# Mutating a nanobody against a rhodanese-like protein

The target is a rhodanese-like domain-containing protein from Butyricicoccus, possibly just one domain of it.

Target sequence: MQIYRKTTQQMMADTRDKLILDLRKNREFRLGTIPGAVHIYWEDLQNQMQELPKDKPIYMMCYTGETSDEFAQWMQEHGWEAYSIEDGYRGFYRWQITQE

Starting nanobody: QVQLVESGGGLVQAGGSLRLSCAASGRTISTYAVGWFRQAQGKEREFVATISGSGGSTYYTNSVKGRFTISRDDATNTVYLQMNSLKPEDTAIYYCAANPRKESDRPEEERVYLYWGQGTQVTVSS

Predicted structure:
């Protein structure tokens, strides 16, 4: 049903070469992000979308998951393997705590 | 998953009025910002007006301020553009568009709107 949504744990378990996008504002990105993430503020994403690869998975994170859910659904309908990270950065933080 | 359908376009004399409707289906759009854009023949599509989610604030391009009013009725999942004092230069295809956030830092920019309608023609004769 929600094939566009993945938990942080699922993303970390995906060992394929993957792209991680942080869709939050620059200030939030600078304060902490998922290691290896590329910053693209969500308002700029559609304009840059043609440069995104269609041959590898793309994981997208925002603060709560709402915006990334919308983009993941849209992108899957248009040929990208795109996922929204469940609960966004809060989900990543919760997962990170369990790794310590 | 969100479908937007514009209606209310047509032919009108200069100085007249029209009300455009943007009806949404698939999901409720009460928390989405909704904008109107227009494209005249041979020109780039330009921003007209936007209204933020949940009965929020409005913003207009300068050429329509005082003449056009954007509003929303979340009970019917519909956004309106009341166009008064119409001029021949208002002739265009009018599109409604929605973005998944209730507000944007750049509400006049097309790239923030993910869902688009097919447009409705407005023709203002002199």
């Amino acid at each position: 049903m929600q094939i566009y949504r993945k938990t942080t744990q699922q993303m970390m378990a995906d060992t394929r070469d993957k792209l991680i996008l942080d869709l939050r504002k620059n200030r939030e990105f600078r304060l902490g992000t998922i290691p290896g993430a590329v910053h693209i503020y969500w308002e700029d994403l559609q304009n840059q979308m043609q440069e995104l690869p269609k041959d590898k998975p793309i994981y997208m994170m925002c603060y709560t998951g709402e915006t990334s859910d919308e983009f993941a659904q849209w992108m899957q309908e248009h040929g990208w393997e795109a996922y929204s990270i469940e609960d966004g950065y809060r989900g990543f933080y919760r997962w990170q705590i369990t790794q310590e | 998953q969100v479908q937007l359908v514009e209606s209310g376009g047509g032919l009108v004399q200069a100085g007249g009025s029209l009300r455009l409707s943007c009806a949404a289906s698939g999901r409720t759009i009460s928390t989405y910002a909704v904008g109107w854009f227009r494209q005249a023949q041979g020109k780039e599509r330009e921003f007209v007006a936007t209204i933020s989610g949940s009965g929020g604030s409005t913003y207009y391009t300068n050429s329509v301020k005082g003449r056009f009013t954007i509003s929303r009725d979340d009970a019917t999942n519909t956004v309106y553009l009341q166009m008064n004092s119409l001029k021949p230069e208002d002739t265009a295809i009018y599109y409604c568009a929605a973005n998944p956030r209730k507000e944007s830092d750049r509400p006049e920019e097309e790239r923030v709107y993910l869902y688009w309608g097919q447009g409705t023609q407005v023709t203002v004769s002199s």

The target's site is mostly helical, with aromatic residues (Trp42, Phe71, Trp74) among acidic ones (Glu43, Asp44, Glu70). All structures and binding changes described here are computational predictions, not observations.

Each variant mutates the nanobody, starting from the best design so far. Mutations lie in its CDR3 loop unless noted, and numbering is sequential along each chain.

## Arg101 to Phe

Arg101 rests against target Trp42 and Thr67, hydrogen-bonding to the latter. What does an aromatic ring do here?

Result: Predicted affinity is essentially unchanged, and Arg stays. Phe adds packing with target Glu70 and Phe71 but loses the hydrogen bond. Contacts elsewhere also come and go, perhaps cancelling out.

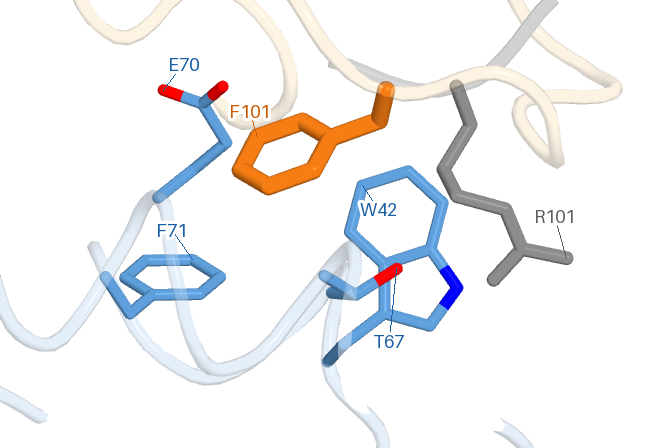
Arg101 (gray) to Phe (orange), with target Trp42, Thr67, Glu70 and Phe71 (blue). Each close-up shows one of several predicted models, with close polar atoms joined by dashes; the text goes by what most predictions agree on, which may be fewer bonds.

## Arg101 to Leu

How does leucine compare with arginine against target Trp42 and Thr67?

Result: The variant is inferior by the score and cannot be placed reliably. Phe also lacks the hydrogen bond, so that loss alone is no explanation.

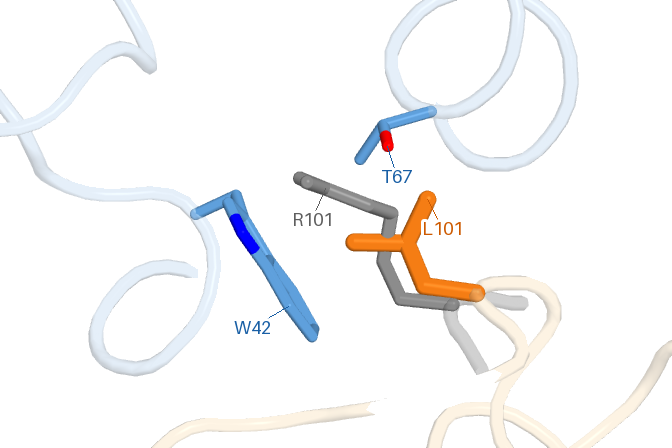
Arg101 to Leu, with target Trp42 and Thr67.

## Arg101 to Ser and Arg111 to Gln

Arg101 touches target Trp42 and Thr67, while Arg111 salt-bridges target Asp44 and touches Asn47. What if both become neutral and polar?

Result: The modelled interaction gets stronger, and both mutations are kept. Ser101 still touches target Trp42. Gln111 loses the salt bridge, but its backbone and that of nanobody Tyr113 now hydrogen-bond to target Gln46, possibly reflecting a better-seated loop.

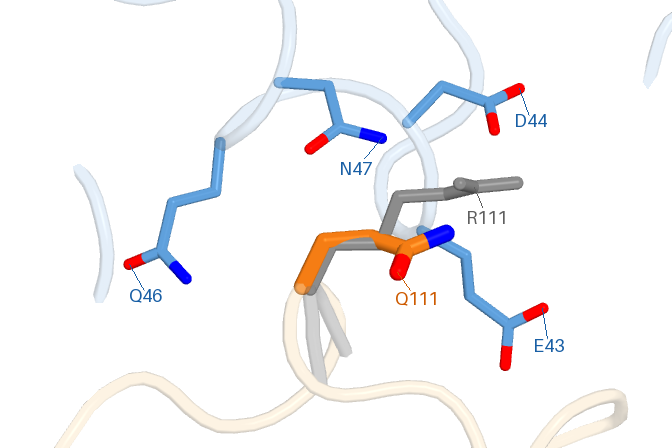
Arg111 to Gln, with target Asp44, Gln46 and Asn47.

## Pro100 to Ala and Val112 to Phe

Pro100 lies against target Glu70, and Val112 against target Trp42 and Glu43. What follows from shrinking one and enlarging the other?

Result: The pair is expected to reduce affinity, and its placement is uncertain. A looser loop or crowding could be responsible.

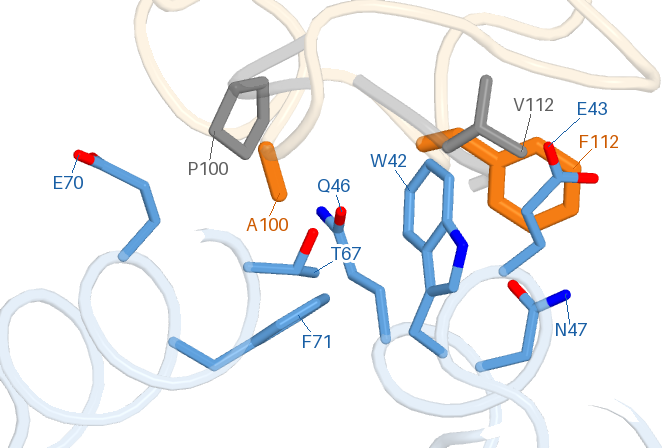
Pro100 to Ala and Val112 to Phe, with target Trp42, Glu43 and Glu70.

## Ser104 to Ala

Ser104 hydrogen-bonds to target Glu43. What happens without its hydroxyl?

Result: Ala is superior by the score and carries forward. It only grazes target Trp42 and Glu43, while nanobody Leu114 gains contact with target Gln46. A small nonpolar group may suit the tryptophan's surroundings better.

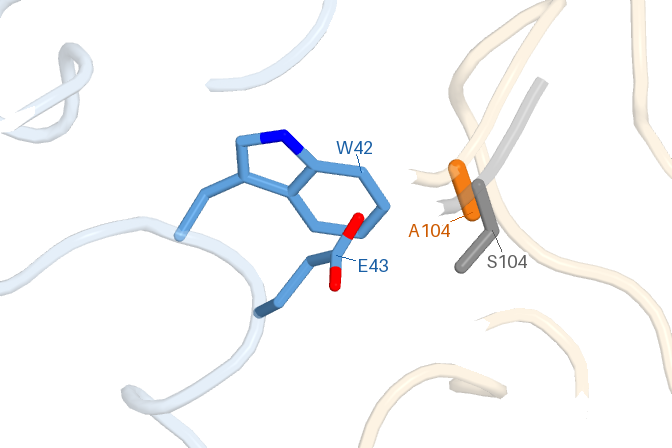
Ser104 to Ala, with target Trp42 and Glu43.

## Tyr32 to His and Glu109 to Lys

Tyr32, in CDR1, hydrogen-bonds to target Glu70; Glu109 has no lasting partner on the target. How do a smaller ring and a reversed charge fare?

Result: Together they are expected to enhance affinity, and both stay. His32 keeps the bond and also packs against target Glu70, while nanobody Pro100 gains contact with target Trp42 and Thr67. Lys109 makes no steady contact but might complement the acidic site from a distance. Their contributions cannot be separated.

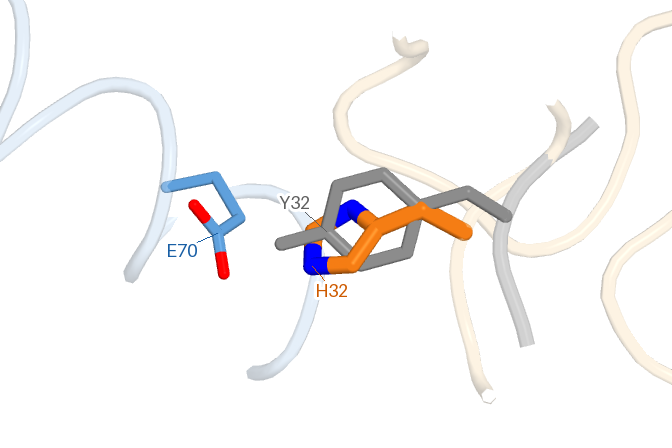
Tyr32 to His, with target Glu70.

## Asp105 to Asn and Val112 to Asp

Asp105 salt-bridges target Lys25 and hydrogen-bonds to Tyr41 and, through its backbone, Glu43. Val112 touches target Trp42 and Glu43. What if the negative charge moves from 105 to 112?

Result: The modelled interaction gets weaker, and the nanobody shifts, bringing Asn105 to target Asn26, Phe29 and Arg30. Losing the salt bridge or putting an acid beside target Glu43 may disfavor the earlier arrangement.

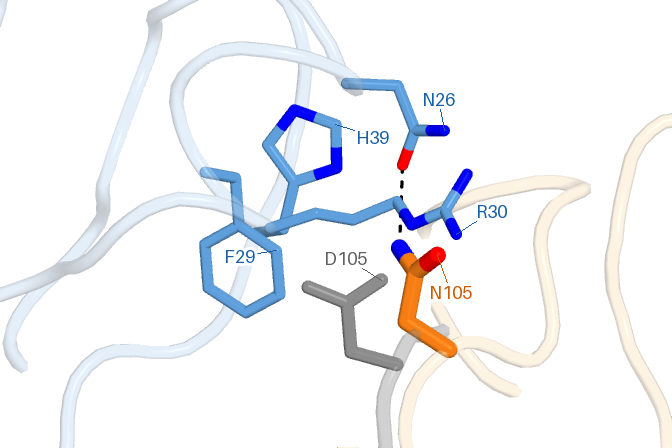
Asp105 to Asn, with the old binder laid onto the new pose by target Asn26, Phe29 and Arg30.

## Asn99 to Asp

Asn99 just brushes target Trp42. What does a similarly sized acid do?

Result: It is far inferior by the score, with no dependable pose. The acidic site may repel the added charge.

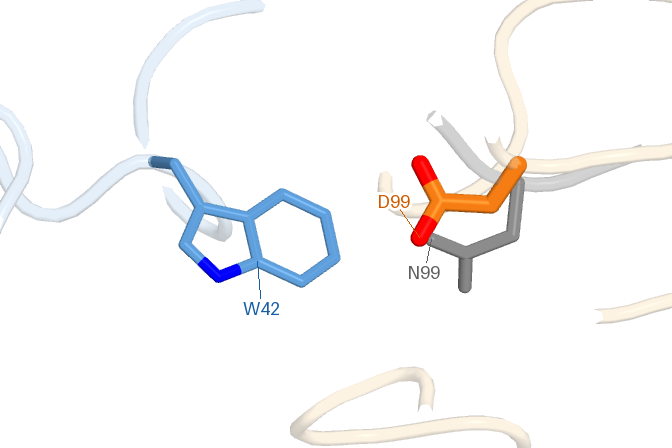
Asn99 to Asp, overlaid on the earlier pose by target Trp42.

## Pro100 to Trp and Tyr115 to Lys

Pro100 now sits among target Trp42, Thr67, Glu70 and Phe71. Tyr115 hydrogen-bonds to target Glu70 and touches Trp74. What comes of adding one aromatic side chain and removing another?

Result: Expected affinity drops sharply, and no clear binding arrangement emerges. Trp may be too bulky, or Lys a poor substitute for the tyrosine ring.

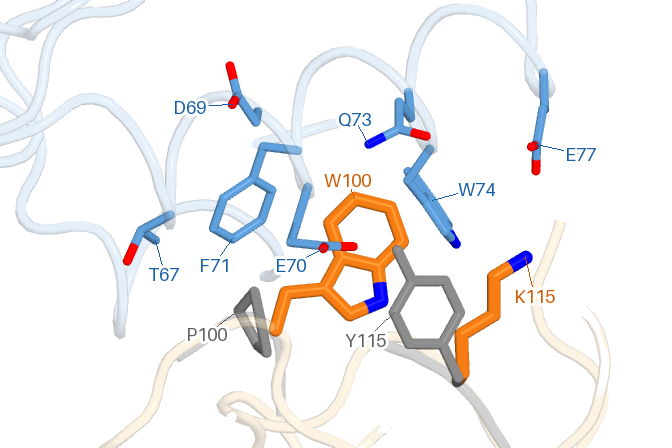
Pro100 to Trp and Tyr115 to Lys, overlaid on the earlier pose by target Glu70, Phe71 and Trp74.

## Leu114 to Gln

Leu114 contacts target Gln46, Glu70, Phe71 and Trp74. How does a polar amide compare?

Result: The modelled interaction gets much weaker, leaving the pose uncertain. The two aromatic rings probably favor a hydrophobic neighbor.

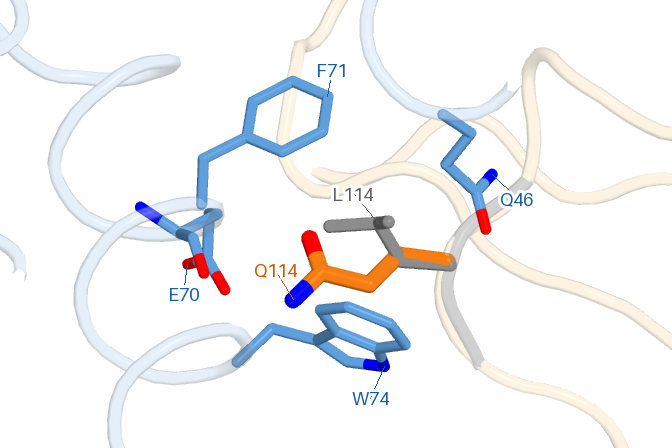
Leu114 to Gln, overlaid on the earlier pose by target Phe71 and Trp74.

## Pro100 to His

What happens when histidine takes proline's place among target Trp42, Thr67, Glu70 and Phe71?

Result: The variant is far inferior by the score. His touches only target Trp42 and Glu70, and nanobody Ser101 and Gln111 each lose a contact. Proline's compact, rigid ring seems to fit better.

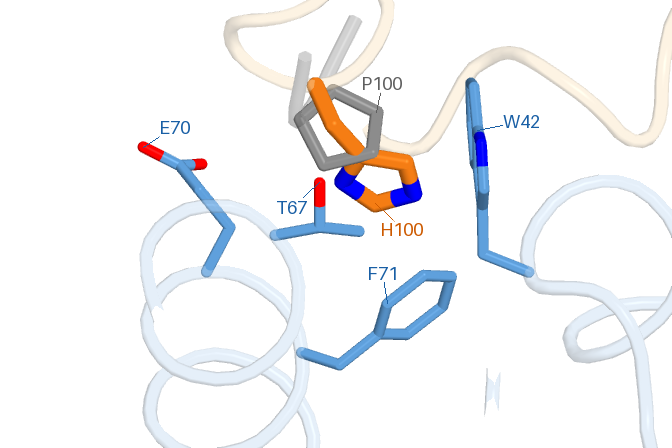
Pro100 to His, with target Trp42, Thr67, Glu70 and Phe71.

## Ala104 to Val and Leu114 to Asp

Ala104 now rests on target Trp42, and Leu114 on the patch around target Phe71 and Trp74. What do extra bulk at 104 and an acid at 114 bring?

Result: They are expected to reduce affinity greatly, and placement becomes unreliable. Asp beside the target's aromatics and Glu70 is a plausible cause, though Val may contribute.

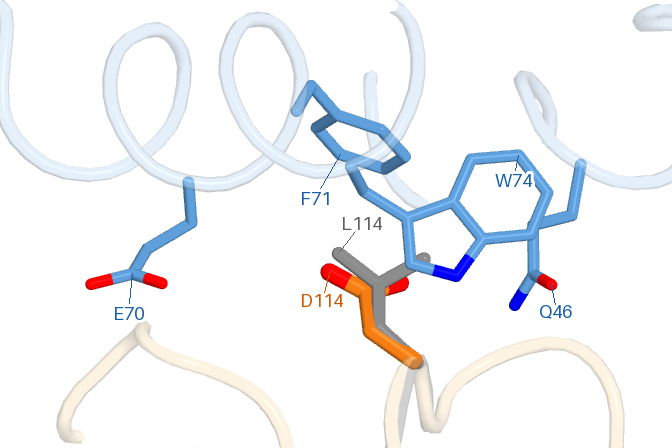
Leu114 to Asp, overlaid on the earlier pose by target Glu70, Phe71 and Trp74.

## Arg27 to Ser

Arg27, in CDR1, salt-bridges target Glu70. How does a short, neutral residue fare?

Result: The modelled interaction becomes far weaker, without a settled pose. This suggests that the charge pair anchors CDR1.

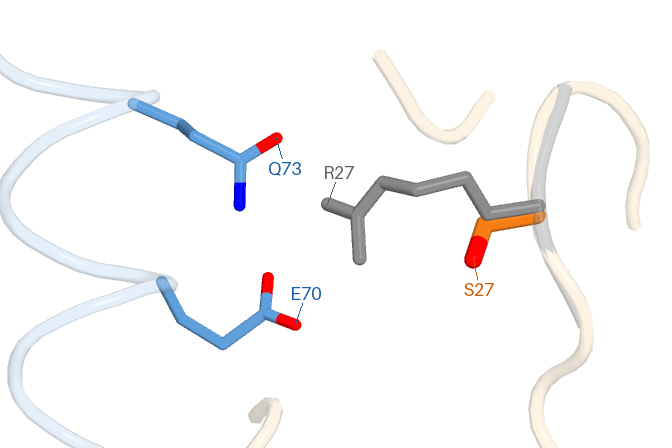
Arg27 to Ser, overlaid on the earlier pose by target Glu70 and Gln73.

## Arg106 to Phe

Arg106 forms salt bridges with target Glu43 and Asp44. What if an aromatic ring replaces it?

Result: Predicted affinity falls steeply, and the pose is in doubt. The likely reason is that Phe cannot pair with either acid.

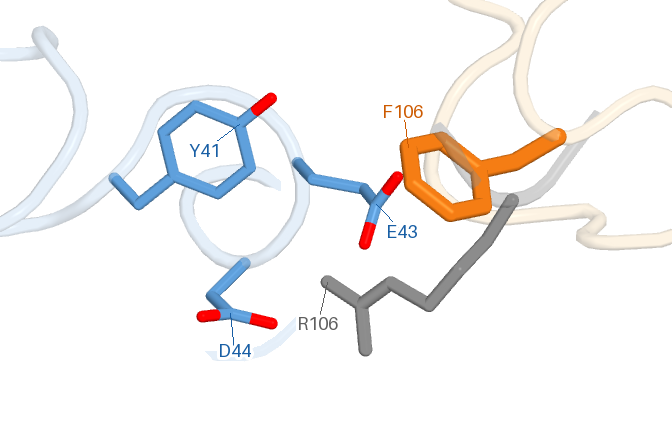
Arg106 to Phe, with target Tyr41, Glu43 and Asp44.

## Leu114 to Pro

How does proline do where leucine meets target Gln46, Glu70, Phe71 and Trp74?

Result: It is far inferior by the score and has no trustworthy placement. Though nonpolar, proline may lack the reach or distort the backbone.

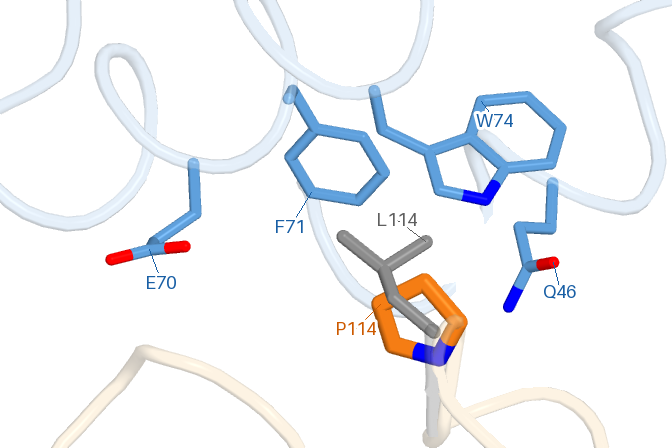
Leu114 to Pro, overlaid on the earlier pose by target Phe71 and Trp74.

## Ala104 to Ser and Gln111 to Gly

Ala104 touches target Trp42, while Gln111 now hydrogen-bonds to target Glu43, Asp44, Gln46 and Asn47. What if 104 regains its hydroxyl and 111 loses its side chain?

Result: The modelled interaction gets much weaker. Ser104 bonds to target Glu43 again, but Gly111 scarcely reaches the target, and nanobody Arg106 loses its backbone hydrogen bond. Losing the glutamine's network probably adds to the cost of restoring serine.

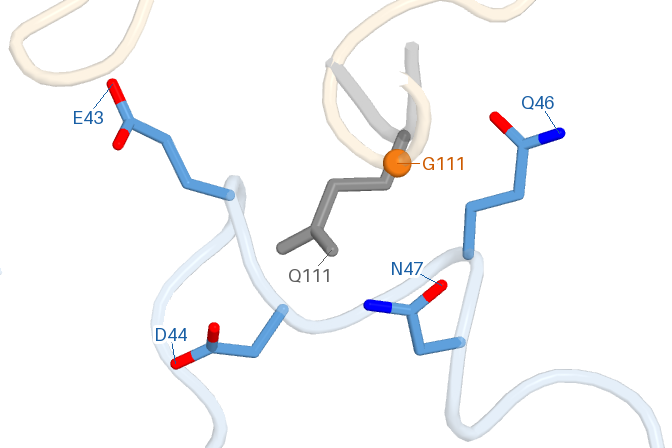
Gln111 to Gly, with target Glu43, Asp44, Gln46 and Asn47.

## Asn99 to Ser

Asn99 makes only glancing contact with target Trp42. What does a smaller polar residue do?

Result: Ser is expected to enhance affinity greatly and is kept. It too only grazes target Trp42, so the contacts do not explain the gain.

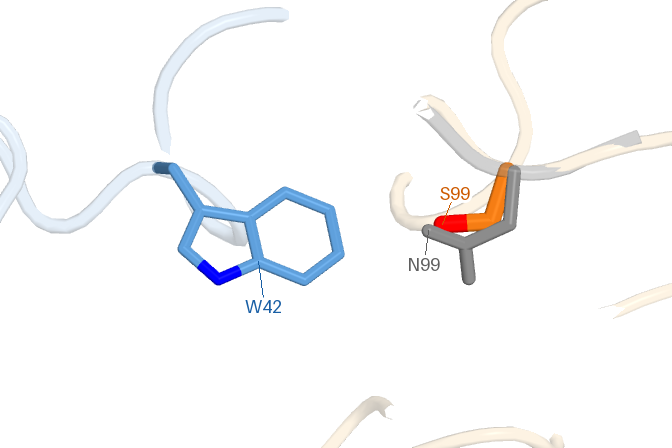
Asn99 to Ser, with target Trp42.

## Pro100 to Phe and Leu114 to Val

Both residues pack against the surface around target Glu70 and Phe71. What happens when the first grows and the second shrinks?

Result: The pair is far inferior by the score. The nanobody relocates, with Phe100 near target Ile40 and Leu45, and Val114 on target Leu19 and Pro53. The new shapes presumably fit the original site poorly.

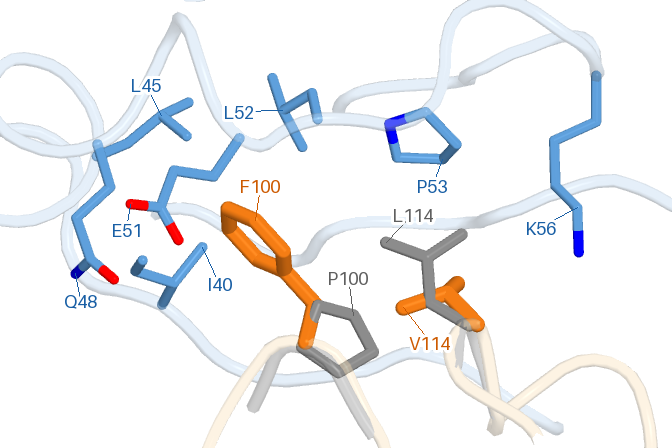
Pro100 to Phe and Leu114 to Val, with the old binder laid onto the new pose by target Ile40, Leu45 and Pro53.

## The final design and what the predictions favor

The overall best combines Tyr32 to His, Asn99 to Ser, Arg101 to Ser, Ser104 to Ala, Glu109 to Lys and Arg111 to Gln. It is far superior to the start by the score, and its interface is confidently predicted.

Final nanobody: QVQLVESGGGLVQAGGSLRLSCAASGRTISTHAVGWFRQAQGKEREFVATISGSGGSTYYTNSVKGRFTISRDDATNTVYLQMNSLKPEDTAIYYCAASPSKEADRPEKEQVYLYWGQGTQVTVSS

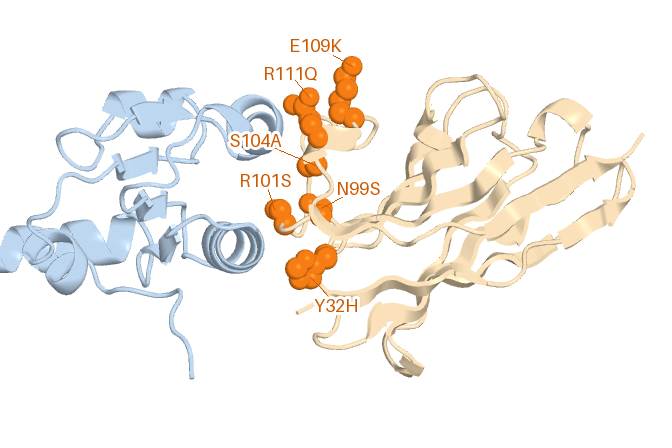
The final complex, with the target pale blue, the nanobody pale orange and mutated side chains as orange spheres.

The predictions favor closely fitted nonpolar side chains against the target's aromatics, especially nanobody Pro100 and Leu114, accompanied by Val112 and Tyr115. Around them, nanobody Arg27 and Arg106 supply positive charge for the target's acids, Asp105 pairs with target Lys25, and Gln111 provides hydrogen bonds. Small, neutral residues are preferred at 99 (Ser) and 104 (Ala), while His32, Ser101, Lys109 and Gln111 are supported only by paired mutations.

The predictions argue against bulk at nanobody position 100, polar residues or proline at 114, an acid at 99, and removing the arginine at 27 or 106.